A tyrosine on one of the target's strands sits at the heart of this site, with a threonine and a pair of arginines nearby and a helix to one side. The target is an LppA-like lipoprotein from Curtobacterium, and the binder is a 68-residue minibinder.

Target sequence: MDADTAKQQMIEAVDDATKRLGGEWKARTGPDYPEDCELEDGTPGAQWRYLTGSTIEGSPDEDATRMEEHWKSQGMQVVRRESSDGPAVIGSGGGKIASISAYAYPGNYTVQAVSLCFPGNADDIAEDLSGE

Starting binder sequence: MLKIKERYIKYVDGKKATIYISEDDEGDISIAIFYRGNLLYIQISPDGDVLENPMEKDELELLKKILQ

Folding the sequences together gives this model.
């Protein structure tokens, strides 16, 4: 997996999710923010993280159910959680990203994804990002 | 547009924490902390209002520890 492909697949997954939820979304972190990960052989690698948010009020239970069903249909394992702030769904696997989540919290919806791990050094990538 | 103003690396309990401080074009300050595979996020408006991302339980205590 190369860095650009990992990023592209993550961006597509997040864009698909936010399109389905509707409203306007604003990046809070990434999609070009790197973090450390382990490659399958245990050596150090890098992955992308993308967090976006929206102030929509939404339809929290319907929104969570829709995303749960959608990510399951893509072959993901999906966990649904409930809290006093609202429901959340977390999908993992499926072969294109490490994970994606949606927190359907009225006034503070978030979608966050983590890309597949790729060969690279997260600190080197972050240094280039911070200077620009 | 989100612009990174500062980046820090800190070790907490022997594990690396990477901290980004950034500002958007509305003047909101964002603190994004990568630690042990998690992202902890806080946004502070110019008015002093605070917005947090939904996080796992006890992550506020962890955030406090990392930022000290």
């Amino acid at each position: 997996m190369d860095a650009d492909t990992a990023k592209q697949q993550m961006i597509e997954a997040v864009d698909d999710a936010t399109k389905r939820l509707g409203g306007e979304w604003k990046a809070r972190t990434g999609p070009d923010y790197p973090e450390d990960c382990e490659l399958e052989d245990g050596t150090p690698g890098a992955q992308w993280r993308y967090l976006t948010g929206s102030t929509i009020e939404g339809s929290p239970d319907e929104d969570a159910t829709r995303m749960e069903e959608h990510w399951k249909s893509q072959g993901m394992q999906v966990v649904r959680r409930e809290s006093s702030d609202g429901p959340a769904v977390i999908g993992s696997g499926g072969g294109k990203i490490a994970s994606i989540s949606a927190y359907a919290y009225p006034g503070n919806y978030t979608v966050q994804a983590v890309s597949l791990c790729f060969p690279g050094n997260a600190d080197d990538i972050a240094e280039d990002l911070s200077g620009e | 547009m989100l612009k990174i103003k500062e980046r820090y690396i800190k070790y907490v309990d022997g594990k690396k924490a990477t901290i980004y401080i950034s500002e958007d074009d509305e003047g909101d300050i964002s603190i994004a902390i990568f630690y042990r595979g998690n992202l902890l996020y806080i946004q502070i408006s110019p008015d002093g209002d605070v917005l947090e991302n939904p996080m796992e339980k006890d992550e506020l205590e962890l955030l406090k520890k990392i930022l000290q």

All structures and changes in binding described here are computed predictions, not experimental observations.

The binder meets the target mainly through its strands. Its I4, Y20 and F34 gather around that tyrosine, target Y33, while its L39 and Y41 lie against target L51. Both chains have a leucine at position 51. Each round alters the parent sequence, meaning the best design so far, and is judged against it.

Round 1 makes A32S in the binder's third strand, where the alanine only grazes target T29. Predicted binding is improved, and S32 enters the parent sequence. The serine rests against target T29 and hydrogen-bonds to it. Pairing a small hydroxyl with this polar neighbour probably explains the gain, which comes despite the loss of a salt bridge between binder E56 and target R81.

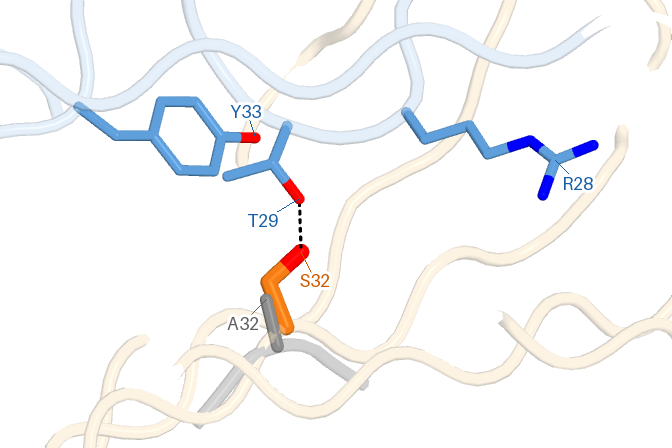
A32S beside target R28, T29 and Y33, with the old side chain in gray, the new one in orange and target residues in blue. In every panel, a dashed line is a polar contact in that particular model; the text counts only contacts that most of the models share.

Round 2 tries S30D/L51W. Binder S30 brushes target R28, and binder L51 packs against target R28 and N108. The variant is expected to be a weaker binder. D30 forms no salt bridge with the arginine, and W51 trades the leucine's packing for a faint touch on target G107, suggesting that the bulky indole fits poorly.

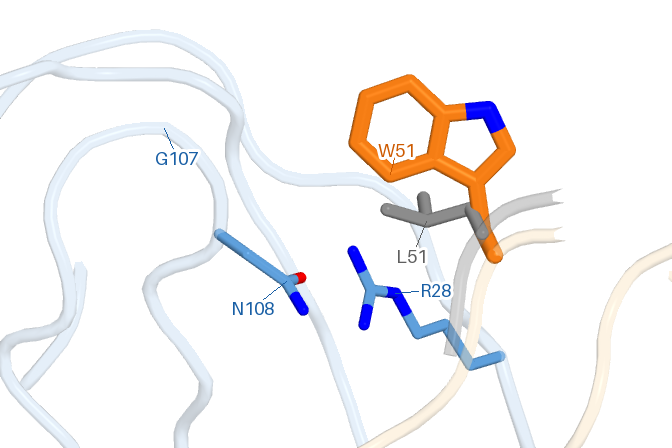
L51W with target R28, G107 and N108.

Round 3 combines K3R/K16H/L51W. Binder K3 has no lasting contact, K16 forms salt bridges with target D36 and D123, and binder L51 lies against target R28 and N108. Together the substitutions are predicted to diminish binding. None of the new side chains holds a steady contact. Histidine, shorter than lysine and mostly neutral, is a poor partner for aspartates, though the lost leucine packing may matter too.

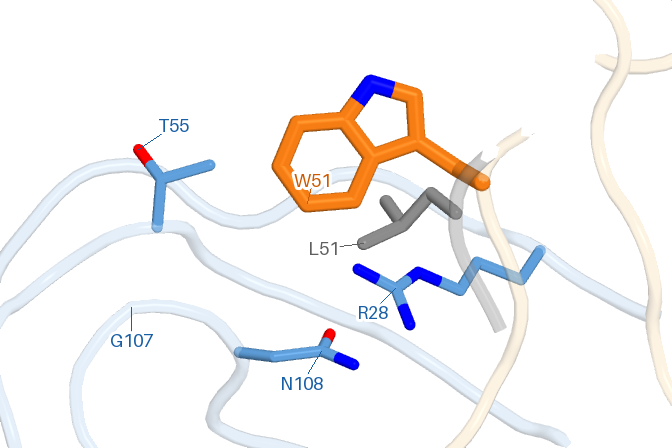
L51W with target R28, T55, G107 and N108.

Round 4 introduces Y20F/E52K. Binder Y20, in the second strand, sits against target Y33 and A126, while E52 makes a backbone hydrogen bond to target N108. The pair is predicted to be beneficial, and both substitutions are carried forward. The contacts stay the same and so do not explain the result. Phenylalanine may spare the cost of burying a hydroxyl, but the charge reversal at 52 could also contribute.

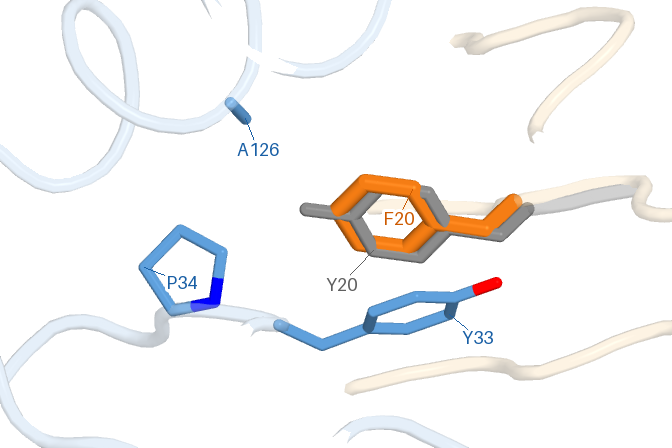
Y20F among target Y33, P34 and A126.

In round 5, L2M/L39A replaces two binder leucines: L2 lies along target A27, R28 and T29, and L39, in the fourth strand, meets target T29, R49 and L51. Predicted binding is reduced. M2 merely skims target R28, A39 reaches only target R49, and binder E26 loses its salt bridge to target K26. Thinner packing at either or both positions is the likely cause.

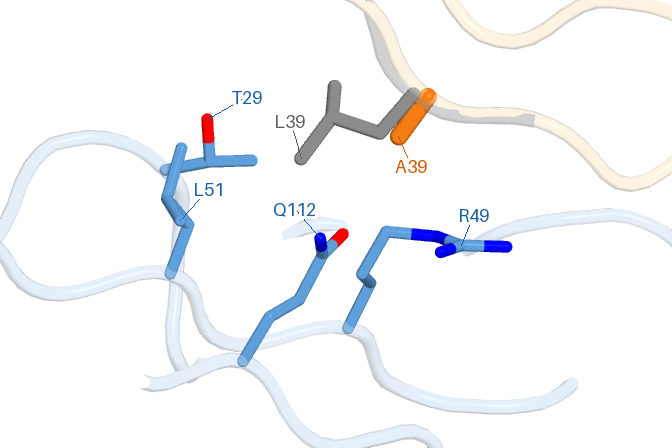
L39A facing target T29, R49, L51 and Q112.

Round 6 tests S22I/L51K. Binder S22 hydrogen-bonds to target Y33, and binder L51 rests on target R28 and N108. This design is expected to be a much weaker binder. I22 touches the tyrosine but cannot hydrogen-bond through its side chain. K51 loses target N108 and puts a positive charge against target R28. Either change could be costly, as could the lost salt bridge from binder D28 to target K26.

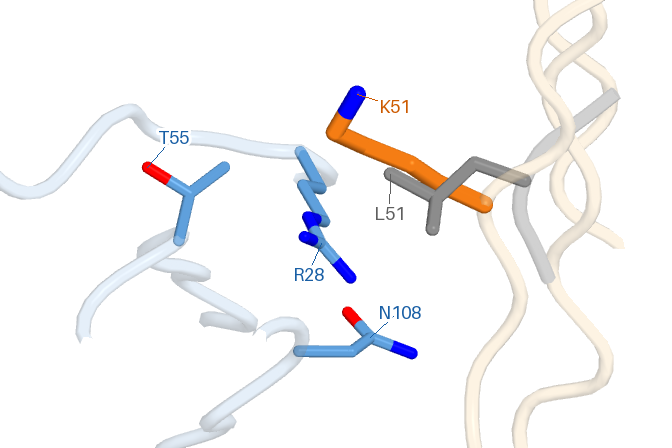
L51K near target R28, T55 and N108.

Round 7 makes N38M in the fourth strand, where the asparagine has only glancing contact with target R49. The substitution is predicted to be neutral and is not kept. Methionine engages the arginine just as lightly, so this position seems peripheral.

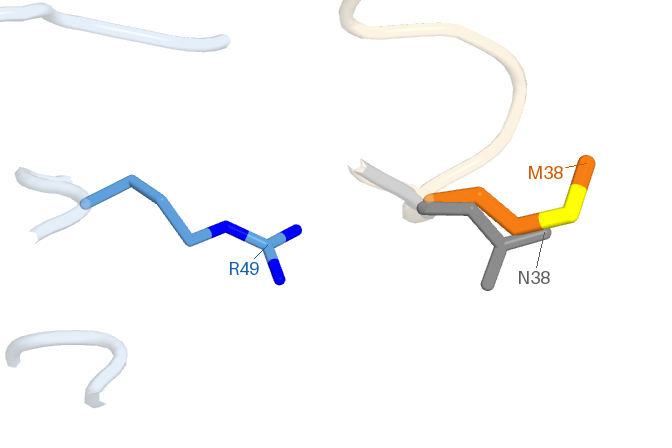
N38M next to target R49.

Round 8 pairs L51I/N53L. Binder L51 contacts target R28 and N108, and the binder's loop residue N53 leans on target L51. The combination is predicted to be deleterious. L53 adds packing against target T110, but I51 scarcely reaches the leucine's former partners. Shape may count as well as hydrophobicity at 51, although losing the polar asparagine could also play a part.

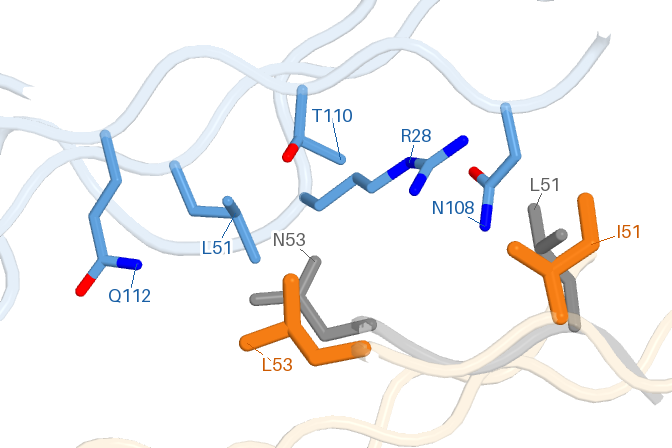
N53L and L51I with target R28, L51, N108, T110 and Q112.

Round 9 applies F20Y/S32A, restoring two starting residues. Binder F20 packs against target Y33 and A126, while S32 touches target T29 and Y33 and hydrogen-bonds to the threonine. Predicted binding is greatly reduced. Y20 keeps the ring's contacts, whereas A32 loses the hydrogen bond and most of its packing. This agrees with round 1, though the share due to position 20 cannot be separated.

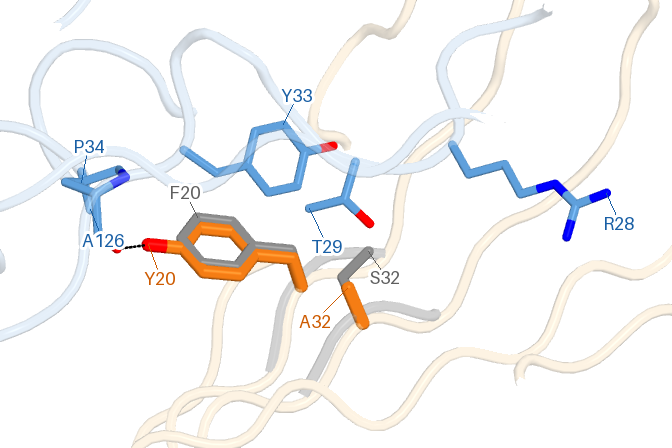
F20Y and S32A with target R28, T29, Y33, P34 and A126.

Round 10 brings in D28F/G37Y. Binder D28 forms a salt bridge with target K26, and G37, in a loop, makes a backbone hydrogen bond to target R49. The pair is predicted to diminish binding sharply. F28 lies against the lysine without balancing its charge, and Y37 loses the hydrogen bond. The loop may need a backbone shape that glycine adopts most easily, and neither ring seems to repay the polar interaction it displaces.

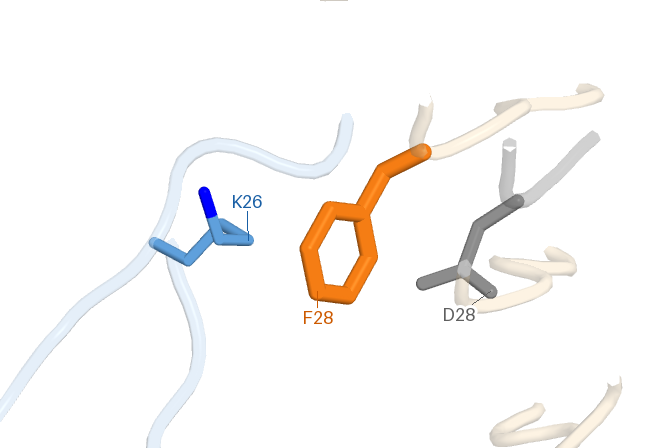
D28F beside target K26.

Round 11 examines I9M/F34Y. Binder I9 grazes target D123, while F34, in the third strand, nestles among target T29, Y33, E35 and R49. A much weaker binder is expected. M9 remains marginal and Y34 keeps the ring's partners while adding target P34, so their contacts offer little explanation. The extra hydroxyl may be hard to accommodate, and elsewhere binder S32 and L51 lose packing on target T29 and N108, respectively.

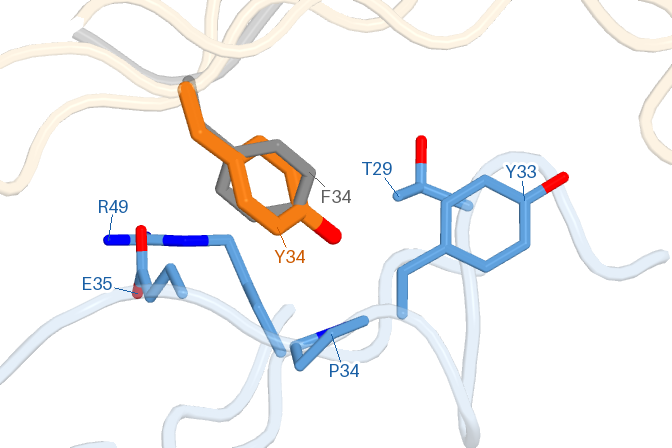
F34Y among target T29, Y33, P34, E35 and R49.

Round 12 makes R7N/S30W. Binder R7, in the first strand, lies on A126 and E127 of the target helix, and S30 lightly touches target R28. Predicted binding is reduced. N7 hydrogen-bonds to target S130 and the backbone of target A126, and W30 packs against target R28. However, binder L51 loses its packing and binder D28 its salt bridge, so the new contacts may cost more than they supply.

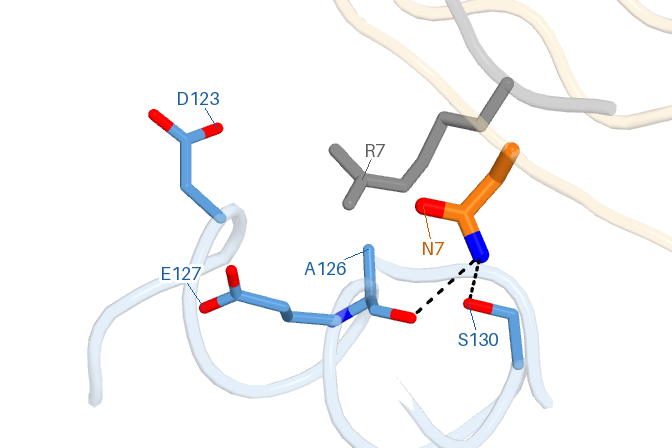
R7N against target D123, A126, E127 and S130.

Round 13 combines L2D/R7H/K16H. Binder L2 covers target A27, R28 and T29, R7 meets target A126 and E127, and K16 pairs with target D36 and D123. The set is predicted to be strongly deleterious. H7 retains the helix contacts, but D2 has no stable partner and H16 forms no salt bridge. The losses at 2 and 16 are the likeliest reasons, echoing rounds 5 and 3.

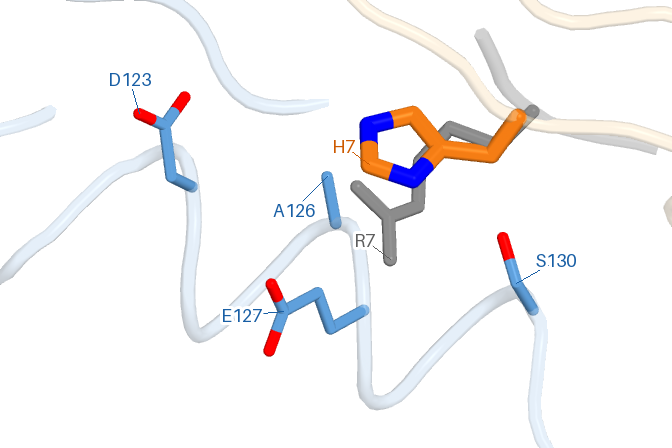
R7H against target D123, A126, E127 and S130.

Round 14 tries I4L/K52Y/M55G. Binder I4 touches target Y33, L129 and S130, K52 has the backbone hydrogen bond to target N108, and M55, in a loop, makes no persistent contact. The substitutions are predicted to boost binding, and all three join the parent sequence. L4 gives up target Y33 but stays on the helix, Y52 keeps the backbone bond, and G55 brushes target Y105. Elsewhere, binder S30 gains a hydrogen bond to the backbone of target R28, and binder F20 and F34 both reach target P34. The binder may be seated better overall, but no single substitution can take the credit.

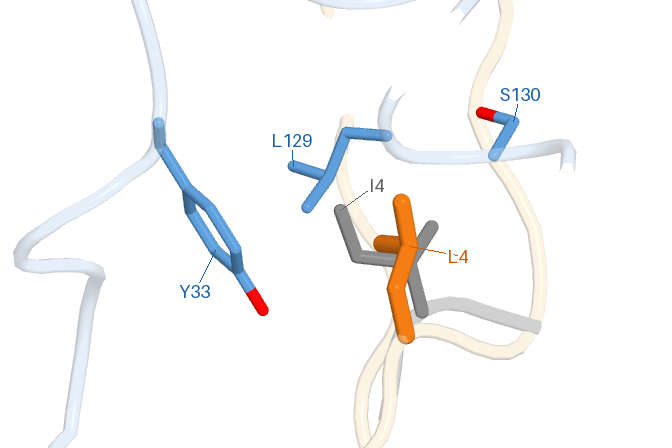
I4L with target Y33, L129 and S130.

Round 15 introduces Q43E/K57E. Binder Q43 skims target K26 and R28, and K57 forms a salt bridge with target D85. The result is expected to be a weaker binder. E43 gains no salt bridge, and E57 places a negative charge close to target D85, probably turning attraction into repulsion. Binder S30 also loses its hydrogen bond.

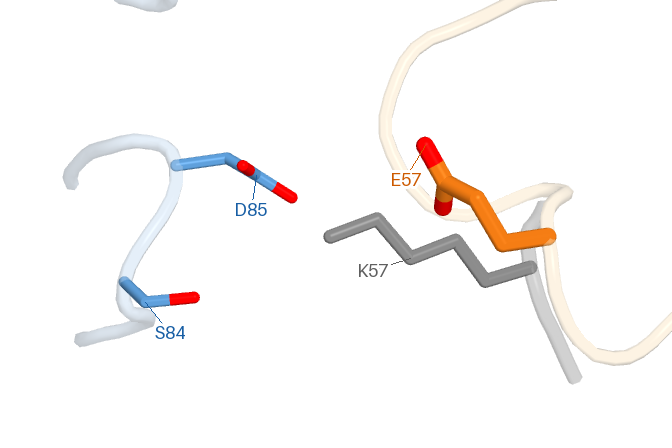
K57E near target S84 and D85.

Round 16 tests G55R alone, at the glycine that just reaches target Y105. Predicted binding is reduced. The arginine finds no steady partner, binder P54 slips off target N108, and binder S30 loses its bond to target R28. Glycine may let this loop settle in a way that a long side chain hinders, which would also fit the earlier methionine's lack of contact.

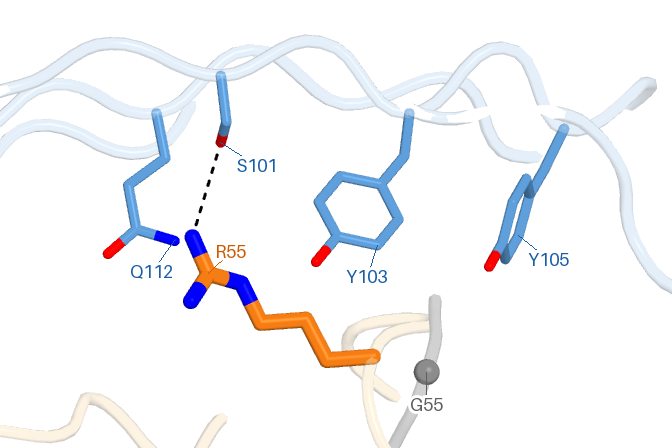
G55R with target S101, Y103, Y105 and Q112.

Round 17 applies L4T/Y41D/P54M. Binder L4 sits on target L129 and S130, Y41 on target R28 and L51, and P54 among target Y103, Y105, N108 and T110. These changes are predicted to diminish binding greatly. T4 and D41 gain hydrogen bonds to target Y33 and T29, respectively, but D41 leaves target R28 and M54 only grazes target D85 and Y105. Binder K57 loses its salt bridge too. The new hydrogen bonds apparently cannot make up for these losses.

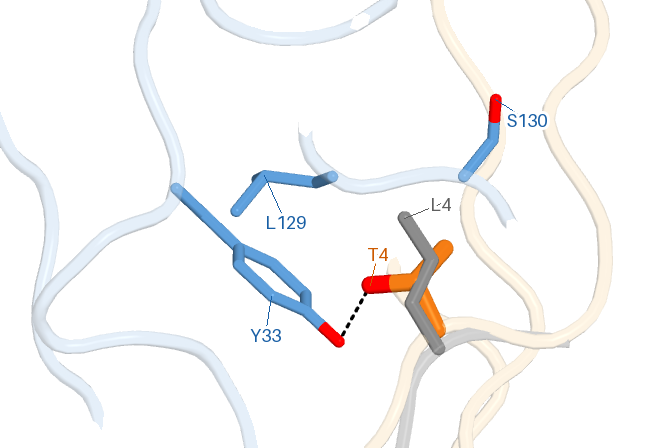
L4T with target Y33, L129 and S130.

Round 18 makes Y52S in the fifth strand, where the tyrosine engages target N108 through a backbone hydrogen bond. The substitution is predicted to be deleterious. Serine keeps that bond, so the effect appears indirect: binder S30 loses its hydrogen bond and binder L39 its contact with target Q112. Tyrosine favors strand structure more than serine does and may help hold the binder's shape.

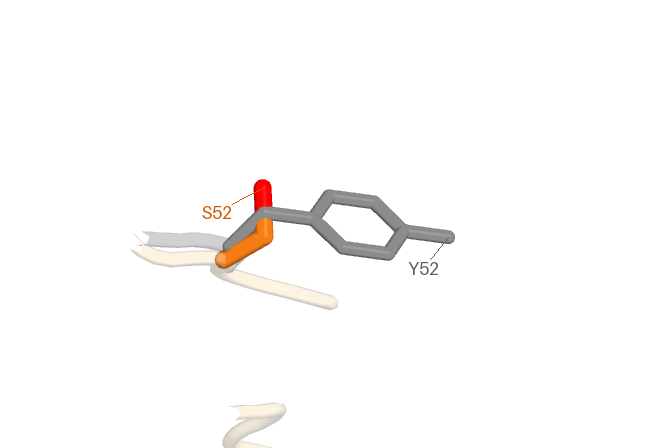
Y52S, with no target residue close enough to be drawn.

The best design overall is the one from round 14, which carries I4L/Y20F/A32S/E52Y/M55G relative to the start. It is expected to be a much stronger binder than the starting design, and its interface is modelled with confidence.

Final binder sequence: MLKLKERYIKYVDGKKATIFISEDDEGDISISIFYRGNLLYIQISPDGDVLYNPGEKDELELLKKILQ

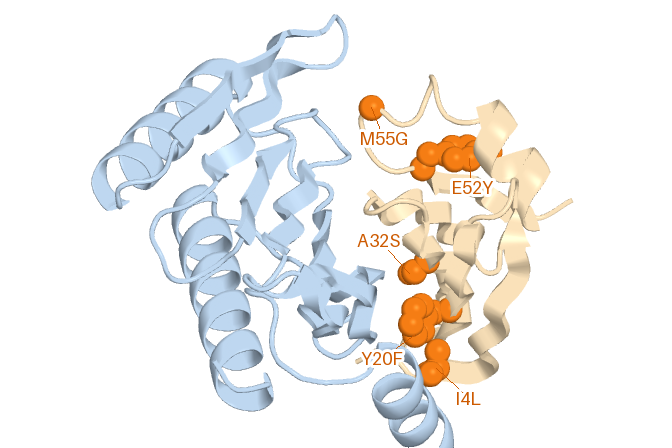
The final complex, with the target in pale blue, the binder in pale orange and the side chains that differ from the start as orange spheres.

For this target, the predictions favor a hydrophobic centre with small hydroxyl groups alongside. Binder F20 and F34 cover target Y33 and P34, and binder L39 and Y41 cover target L51. Serines at binder positions 22, 30 and 32 hydrogen-bond to target Y33, the R28 backbone and T29, respectively. Around this centre, the preferred binder has leucines at 2, 4 and 51, proline at 54, glycines at 37 and 55, and tyrosine at 52. Its charges complement the target's: K16 faces target D36 and D123, K57 faces target D85, and D24, E26 and D28 surround target K26. The preferences for binder S32, Y52 and G55 rest on single substitutions, while the others are inferred from combined changes or from contacts alone.

The predictions disfavor variants that replace binder L51, shrink L39, add a hydroxyl to F34, put large side chains on the loop glycines, or remove or reverse the paired charges. New contacts tend not to improve predicted binding when they come at the expense of this packing and charge pairing.